Designing a minibinder against a DUF4326 domain protein

A loop tryptophan, with three arginines sharing the same surface, marks the binding site on our target, a DUF4326 domain-containing protein from Alphaproteobacteria. The binder is a helical miniprotein of 70 residues. All structures and binding outcomes here are computational estimates, and none has been measured.

Target sequence: MIAAPRRPEVLNARVVGKSRPGAVYIGRPGPWGNPFSIGKHGSRDEVIAAYIGWLHDNPDVVARARRDLRGLDLICWCAPASCHGHILRDLALGNPLPPREAPRQPRLL

Starting binder: SARHIALTAAALLMNGKYDRAERFLKRQMKLNPGISAKELMNEMIEVIPEDGGDILHSADEILSEIEKEQ

This is the structural model for those sequences.
Amino acid sequence: MIAAPRRPEVLNARVVGKSRPGAVYIGRPGPWGNPFSIGKHGSRDEVIAAYIGWLHDNPDVVARARRDLRGLDLICWCAPASCHGHILRDLALGNPLPPREAPRQPRLL
Amino acid sequence: SARHIALTAAALLMNGKYDRAERFLKRQMKLNPGISAKELMNEMIEVIPEDGGDILHSADEILSEIEKEQ
């Protein structure tokens, strides 16, 4: 019998730092960073929507997230506000990728 | 000092001047090799408001890229 995996948490680097046992930093620069920056590329909701669309176009990233982030806490700068970390956590839990949102024009990328 | 550098960079980032903040930080770290990216981030954490996580993210990205190049 395999014990249920510990539920990963999205943590804020301001509070926990960027390095902690059992955690991985998911901000930029790095393989888990959201290529879209809040403010620079749009609002929080626009940037998250752009990230979801980007994941649909990058299934290798989705597959790596499901495999490599399992059981790990995720460190970003955003918590408790929503961010790409919550999407990555859901992928690591085995949940489906959210559907693309209706077409909108995000700010320049 | 590290605090003065961090205050200036934080102000630039909060005003959307990302390229200027990057150029400023690159120059200051070159002129002050005893000041680390970690030290500057610690100072910025103290001066940037609690809802400024996006600003801290940009600062960390800039400083990480500077250290990777050096």

The binder's third helix and the following loop meet target Arg14 and Trp77, while its fourth helix lies across target Trp77, Arg28 and their neighbours. Every change is made in the binder, and each variant is built on and compared with the baseline, the best design so far.

1. I45Q and I48D put polar side chains at the end of the third helix and in the next loop, where both isoleucines hydrogen-bond through their backbones to target Arg14. With these changes, predicted binding weakens sharply, and the baseline stands. No reliable pose emerges. Backbone bonds need no particular side chain, so the isoleucines may help by holding this segment in shape.

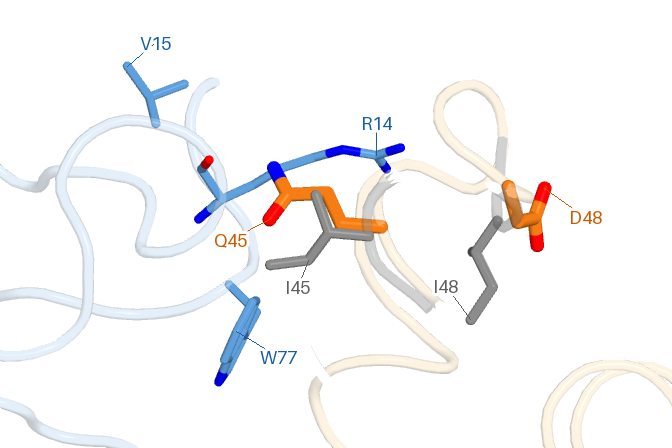
I45Q and I48D laid onto the earlier pose, with old side chains gray, new ones orange, and target Arg14, Val15 and Trp77 blue. Only one of the repeated predictions is pictured each time, with dashes for its possible hydrogen bonds; only those that persist from model to model count as bonds in the text.

2. D54T and E65Y alter the fourth helix, where Asp54 touches target Ile38 and forms a salt bridge with target Arg44, and Glu65 rests on target Pro29. After these changes, the binder likely binds as before, so neither is kept. Both new residues retain the packing, and binder Ile45 settles against target Arg14 and Trp77. The salt bridge is lost, which suggests it is dispensable or offset here.

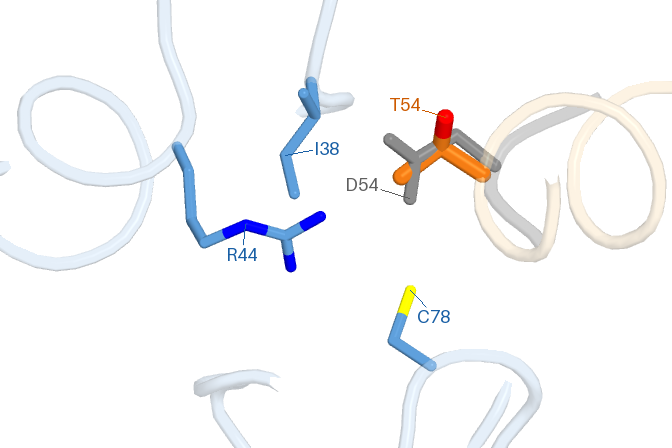
D54T beside target Ile38, Arg44 and Cys78.

3. I45V shortens a residue whose backbone bonds to target Arg14, and D54A trims the one meeting target Ile38 and Arg44. This variant is predicted to bind far less tightly than the baseline and is dropped. Its placement is uncertain, but two smaller side chains may leave too little packing.

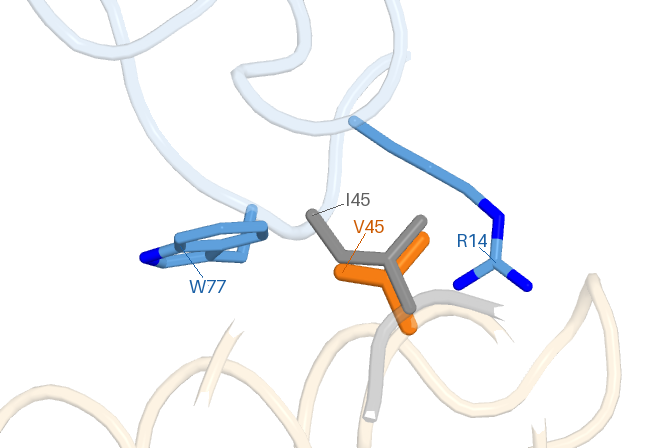
I45V near target Arg14 and Trp77.

4. E50K, D54G, D60N and E61R replace four acidic residues. Glu50 grazes target Arg14, Asp54 pairs with target Arg44, Asp60 meets target Lys18, Tyr25 and Trp77, and Glu61 meets target Arg28 and Pro29. If these changes are made, binding is likely to be much poorer, so the baseline stays. No dependable complex results. Removing three salt bridges while adding positive charge plausibly suits this basic surface badly.

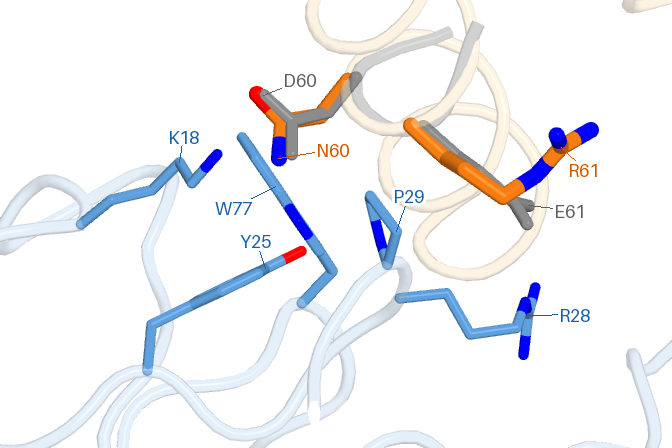
D60N and E61R laid onto the earlier pose, with target Lys18, Tyr25, Arg28, Pro29 and Trp77.

5. I48K changes a loop residue whose backbone bonds to target Arg14, and L56Y replaces a fourth-helix leucine lying against target Arg14 and Trp77. For this variant, predicted affinity declines, and it is set aside. The binding geometry is unresolved. Lysine may be repelled by the arginine, or tyrosine may crowd the leucine's space.

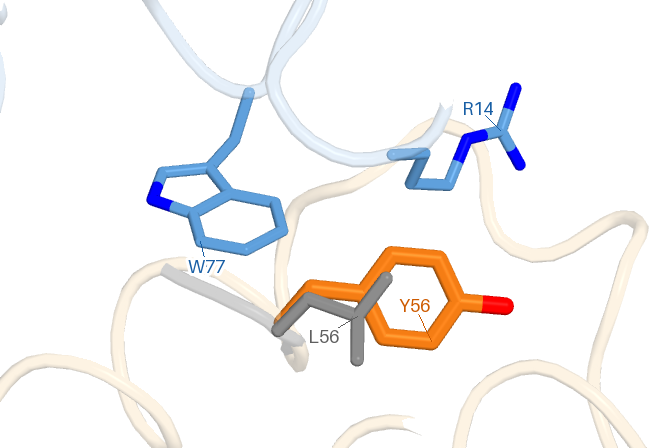
L56Y beside target Arg14 and Trp77.

6. E50R reverses a loop charge at the fringe of target Arg14. D60T replaces the aspartate that pairs with target Lys18, hydrogen-bonds to target Tyr25 and touches target Trp77. The predicted consequence is greatly weakened binding, and neither change is kept. With no trustworthy pose, we can only infer that the arginines repel or that threonine offers little in place of the lost bonds.

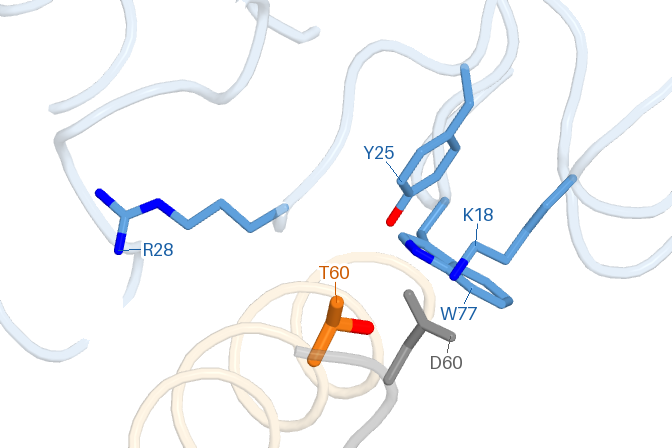
D60T among target Lys18, Tyr25, Arg28 and Trp77.

7. I48T alters the loop at a backbone bond to target Arg14, and S58N replaces a fourth-helix serine that has no lasting target contact. With these changes, predicted binding improves, and this becomes the baseline. Thr48 keeps the backbone bond, Asn58 hydrogen-bonds to target Arg28 and the backbone of target Ile38, and binder Ile45 gains contact with target Trp77. Asparagine probably reaches partners that serine cannot, while threonine, uncharged and branched like isoleucine, may preserve the loop.

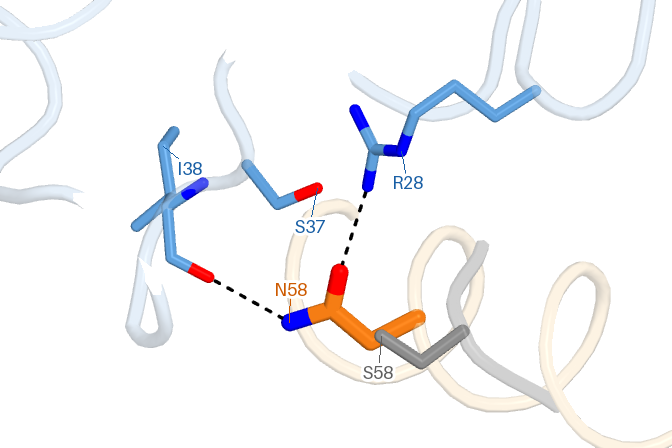
S58N with target Arg28, Ser37 and Ile38.

8. H57F and N58Q change neighbours in the fourth helix. His57 sits against target Gly27, Arg28 and Trp77 and bonds to the Arg28 backbone, while Asn58 links target Arg28 and Ile38. After these changes, the binder likely binds much more loosely, and the baseline stands. Phe57 touches target Trp77 and His84, and Gln58 keeps only the Ile38 bond. New hydrogen bonds form elsewhere, but packing on target Lys18 and Pro29 diminishes. Losing both bonds to Arg28 is a likely cost.

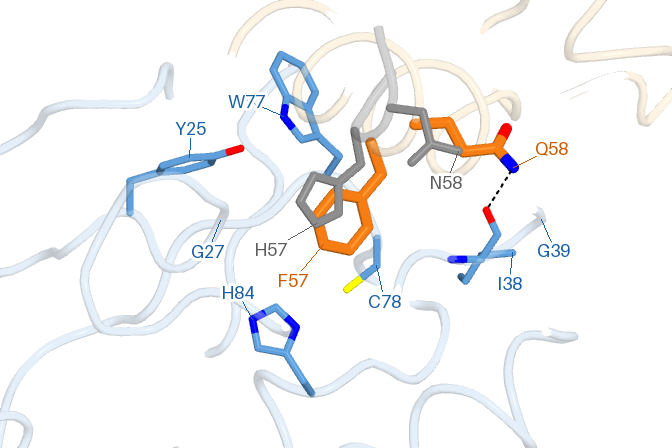
H57F and N58Q among target residues including Gly27, Ile38, Trp77 and His84.

9. A2S changes a first-helix residue with no regular target contact, and D60W replaces the aspartate at target Lys18, Tyr25 and Trp77. This variant is predicted to bind more tightly than the baseline, and both changes carry forward. Trp60 gives up the salt bridge and hydrogen bond but packs against all three residues. Binder His57 adds a bond to target Arg28, while binder Ile45 leaves target Trp77. The broad ring probably repays the lost polar bonds as the smaller asparagine and threonine could not.

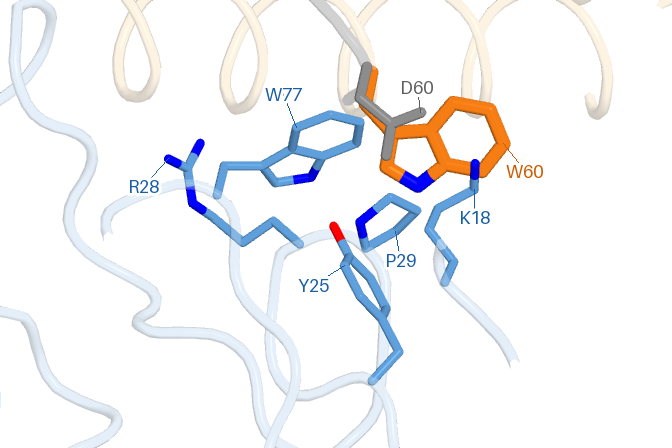
D60W with target Lys18, Tyr25, Arg28, Pro29 and Trp77.

10. P49I and E50D change two loop residues whose backbones both bond to target Arg14 in the current baseline. If these changes are made, binding is likely to be poorer, so they are dropped. Ile49 loses its contact and Asp50 only brushes the arginine. Target Arg44 also trades its salt bridge with binder Asp54 for a bond to the backbone of binder Gly52. Proline's rigidity may help aim the loop's carbonyls at Arg14.

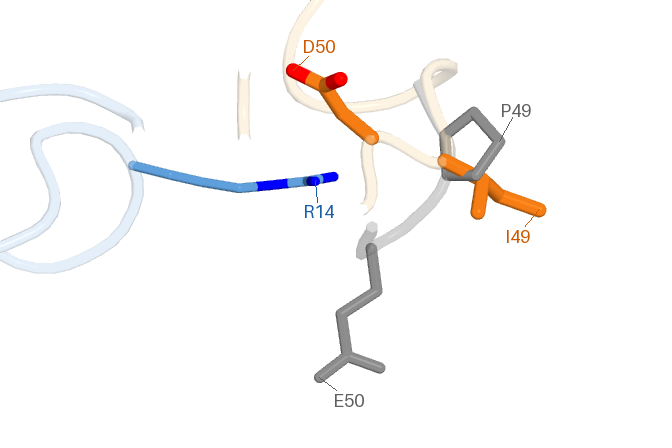
P49I and E50D near target Arg14, with the old binder laid onto the new pose.

11. L56F enlarges the leucine touching target Arg14 and Trp77, and N58I replaces the asparagine bonded to target Arg28 and Ile38. For this variant, computed affinity declines steeply, and the baseline is unchanged. No convincing pose is found. Isoleucine's side chain cannot form hydrogen bonds, and phenylalanine may fit poorly, but their effects cannot be separated.

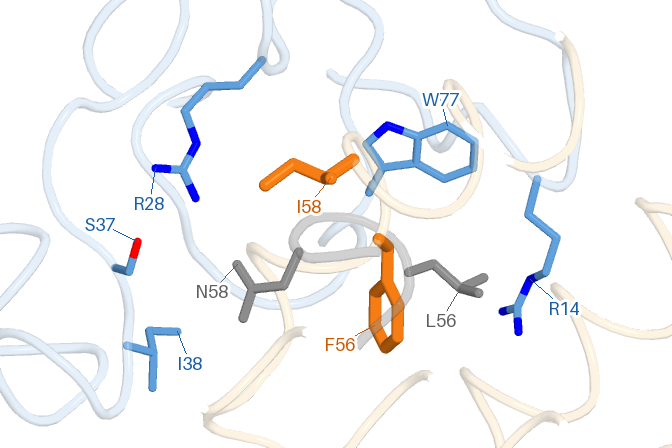
L56F and N58I with target Arg14, Arg28, Ser37, Ile38 and Trp77.

12. M41L replaces a third-helix methionine resting on target Trp77, and E61K replaces the glutamate that pairs with target Arg28 and touches target Pro29. The expected consequence is much weaker binding, and the variant is discarded. Its position on the target is uncertain. Lysine probably turns attraction into repulsion, and leucine may also lack methionine's reach.

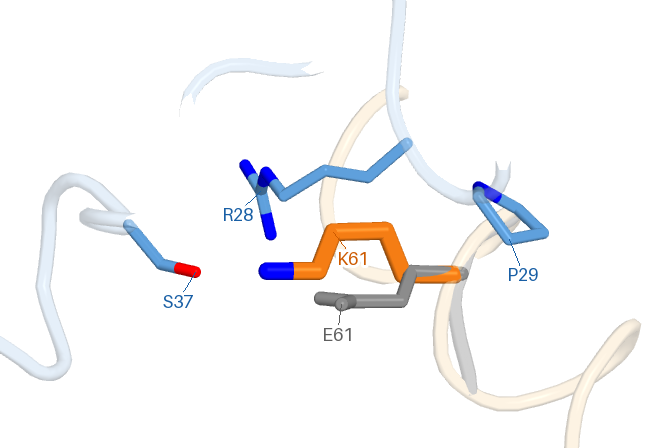
E61K laid onto the earlier pose, beside target Arg28, Pro29 and Ser37.

13. T8I, G16N, M44F and I45M come together. Thr8 and Met44, in the first and third helices, make no consistent target contact, loop residue Gly16 skims target Gly39, and the Ile45 backbone bonds to target Arg14. With these changes, modelled binding improves, and all four enter the baseline. Asn16 now packs against Gly39, and Met45 lies along Arg14 while keeping the backbone bond. A long, nonpolar side chain may suit this spot better than valine or glutamine. Ile8 and Phe44 remain off the interface, though they could act through the fold.

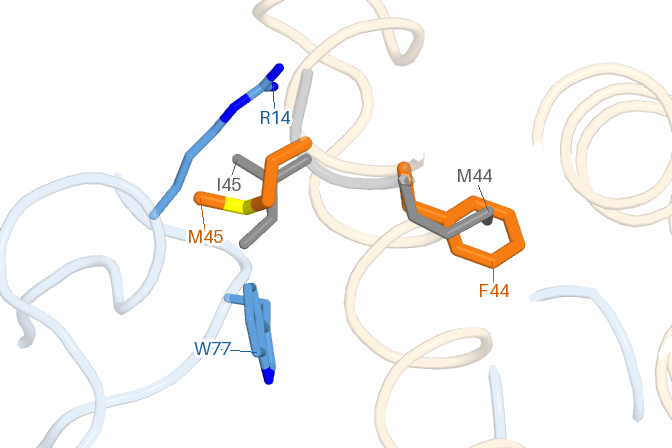
I45M and M44F with target Arg14 and Trp77.

14. E50R changes a loop residue bonded through its backbone to target Arg14, and L56F changes the leucine against target Arg14 and Trp77. After these changes, the binder likely binds far more loosely, and neither is retained. Both new residues keep the same partners, so the contacts do not explain the loss. Charge repulsion or aromatic crowding is possible.

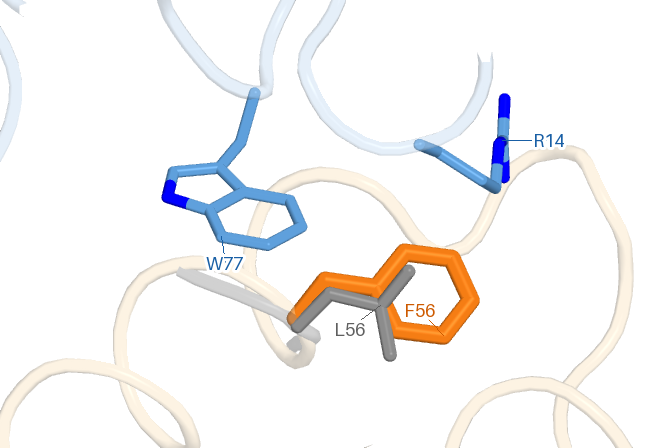
L56F beside target Arg14 and Trp77.

15. N16Y, Y18F, E50T and D54G span several segments. Asn16 touches target Gly39, Tyr18 in the second helix touches target Lys40, the Glu50 backbone bonds to target Arg14, and Asp54 meets target Ile38 and Arg44. This variant is predicted to bind much less tightly than the baseline, which stands. No clear pose is available to explain why. Glycine may loosen the fourth helix, and two negative charges are lost.

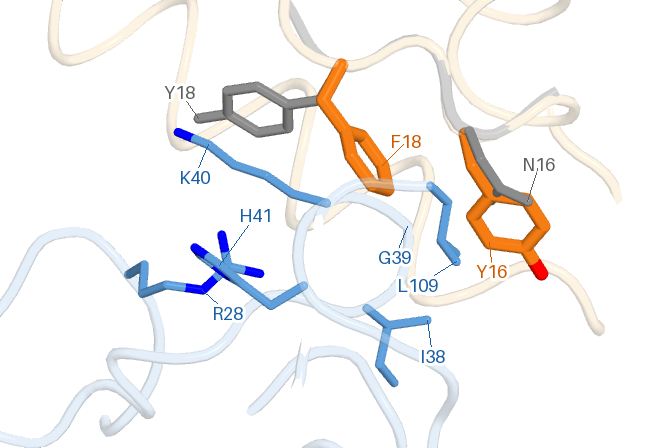
N16Y and Y18F laid onto the earlier pose, near target residues including Ile38, Gly39 and Lys40.

16. N16H, E50W, D54W and N58D replace, in order, the partners of target Gly39, of Arg14, of Ile38 and Arg44, and of Arg28 and Ile38. If these changes are made, binding is likely to be far poorer, so none is kept. His16 bonds to the Gly39 backbone, Trp50 covers target Asn12, Arg14 and Val15, Trp54 touches target Ile38 and Gly39, and Asp58 pairs with Arg28. However, the Arg44 salt bridge goes, as do the bonds from binder position 50 to Arg14, position 58 to Ile38, and His57 to Arg28. The added contacts apparently cannot replace this polar network.

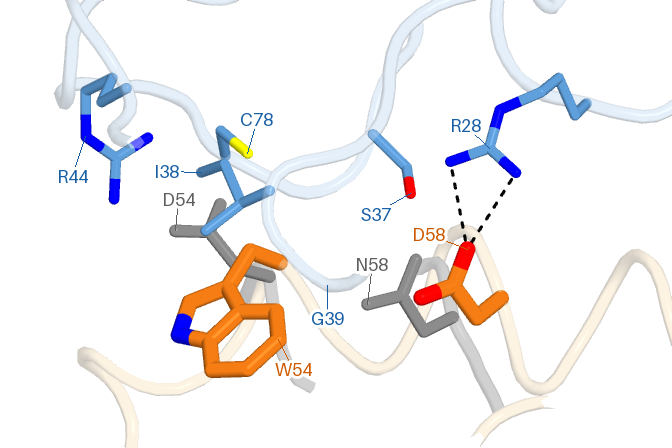
D54W and N58D among target residues including Arg28, Ile38, Gly39 and Arg44.

The best design overall is variant 13, which carries A2S, T8I, G16N, M44F, I45M, I48T, S58N and D60W. It is predicted to bind far better than the start, with a confidently modelled interface.

Final binder: SSRHIALIAAALLMNNKYDRAERFLKRQMKLNPGISAKELMNEFMEVTPEDGGDILHNAWEILSEIEKEQ

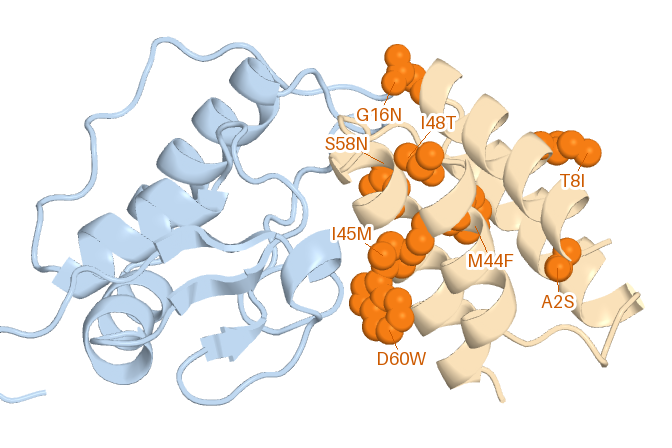
The final complex, with the target pale blue, the binder pale orange, and side chains that differ from the start as orange spheres.

What does this target want? Because the changes come in groups, each preference is an inference. At target Arg14, the predictions favor backbone hydrogen bonds from binder positions 45, 48, 49 and 50, with methionine at 45, an uncharged branched residue at 48, and proline and glutamate retained at 49 and 50. Around target Trp77, they favor binder Met41, Leu56 and a broad tryptophan ring at 60. At target Arg28, they favor the polar trio of binder His57, Asn58 and Glu61. Binder position 54 accepts aspartate or, apparently, threonine against target Ile38.

The predictions disfavor variants with positive charge at binder positions 48, 50 or 61, aromatic rings at 56, very small or very bulky residues at 54, or changes that break the hydrogen bonds to target Arg14 and Arg28.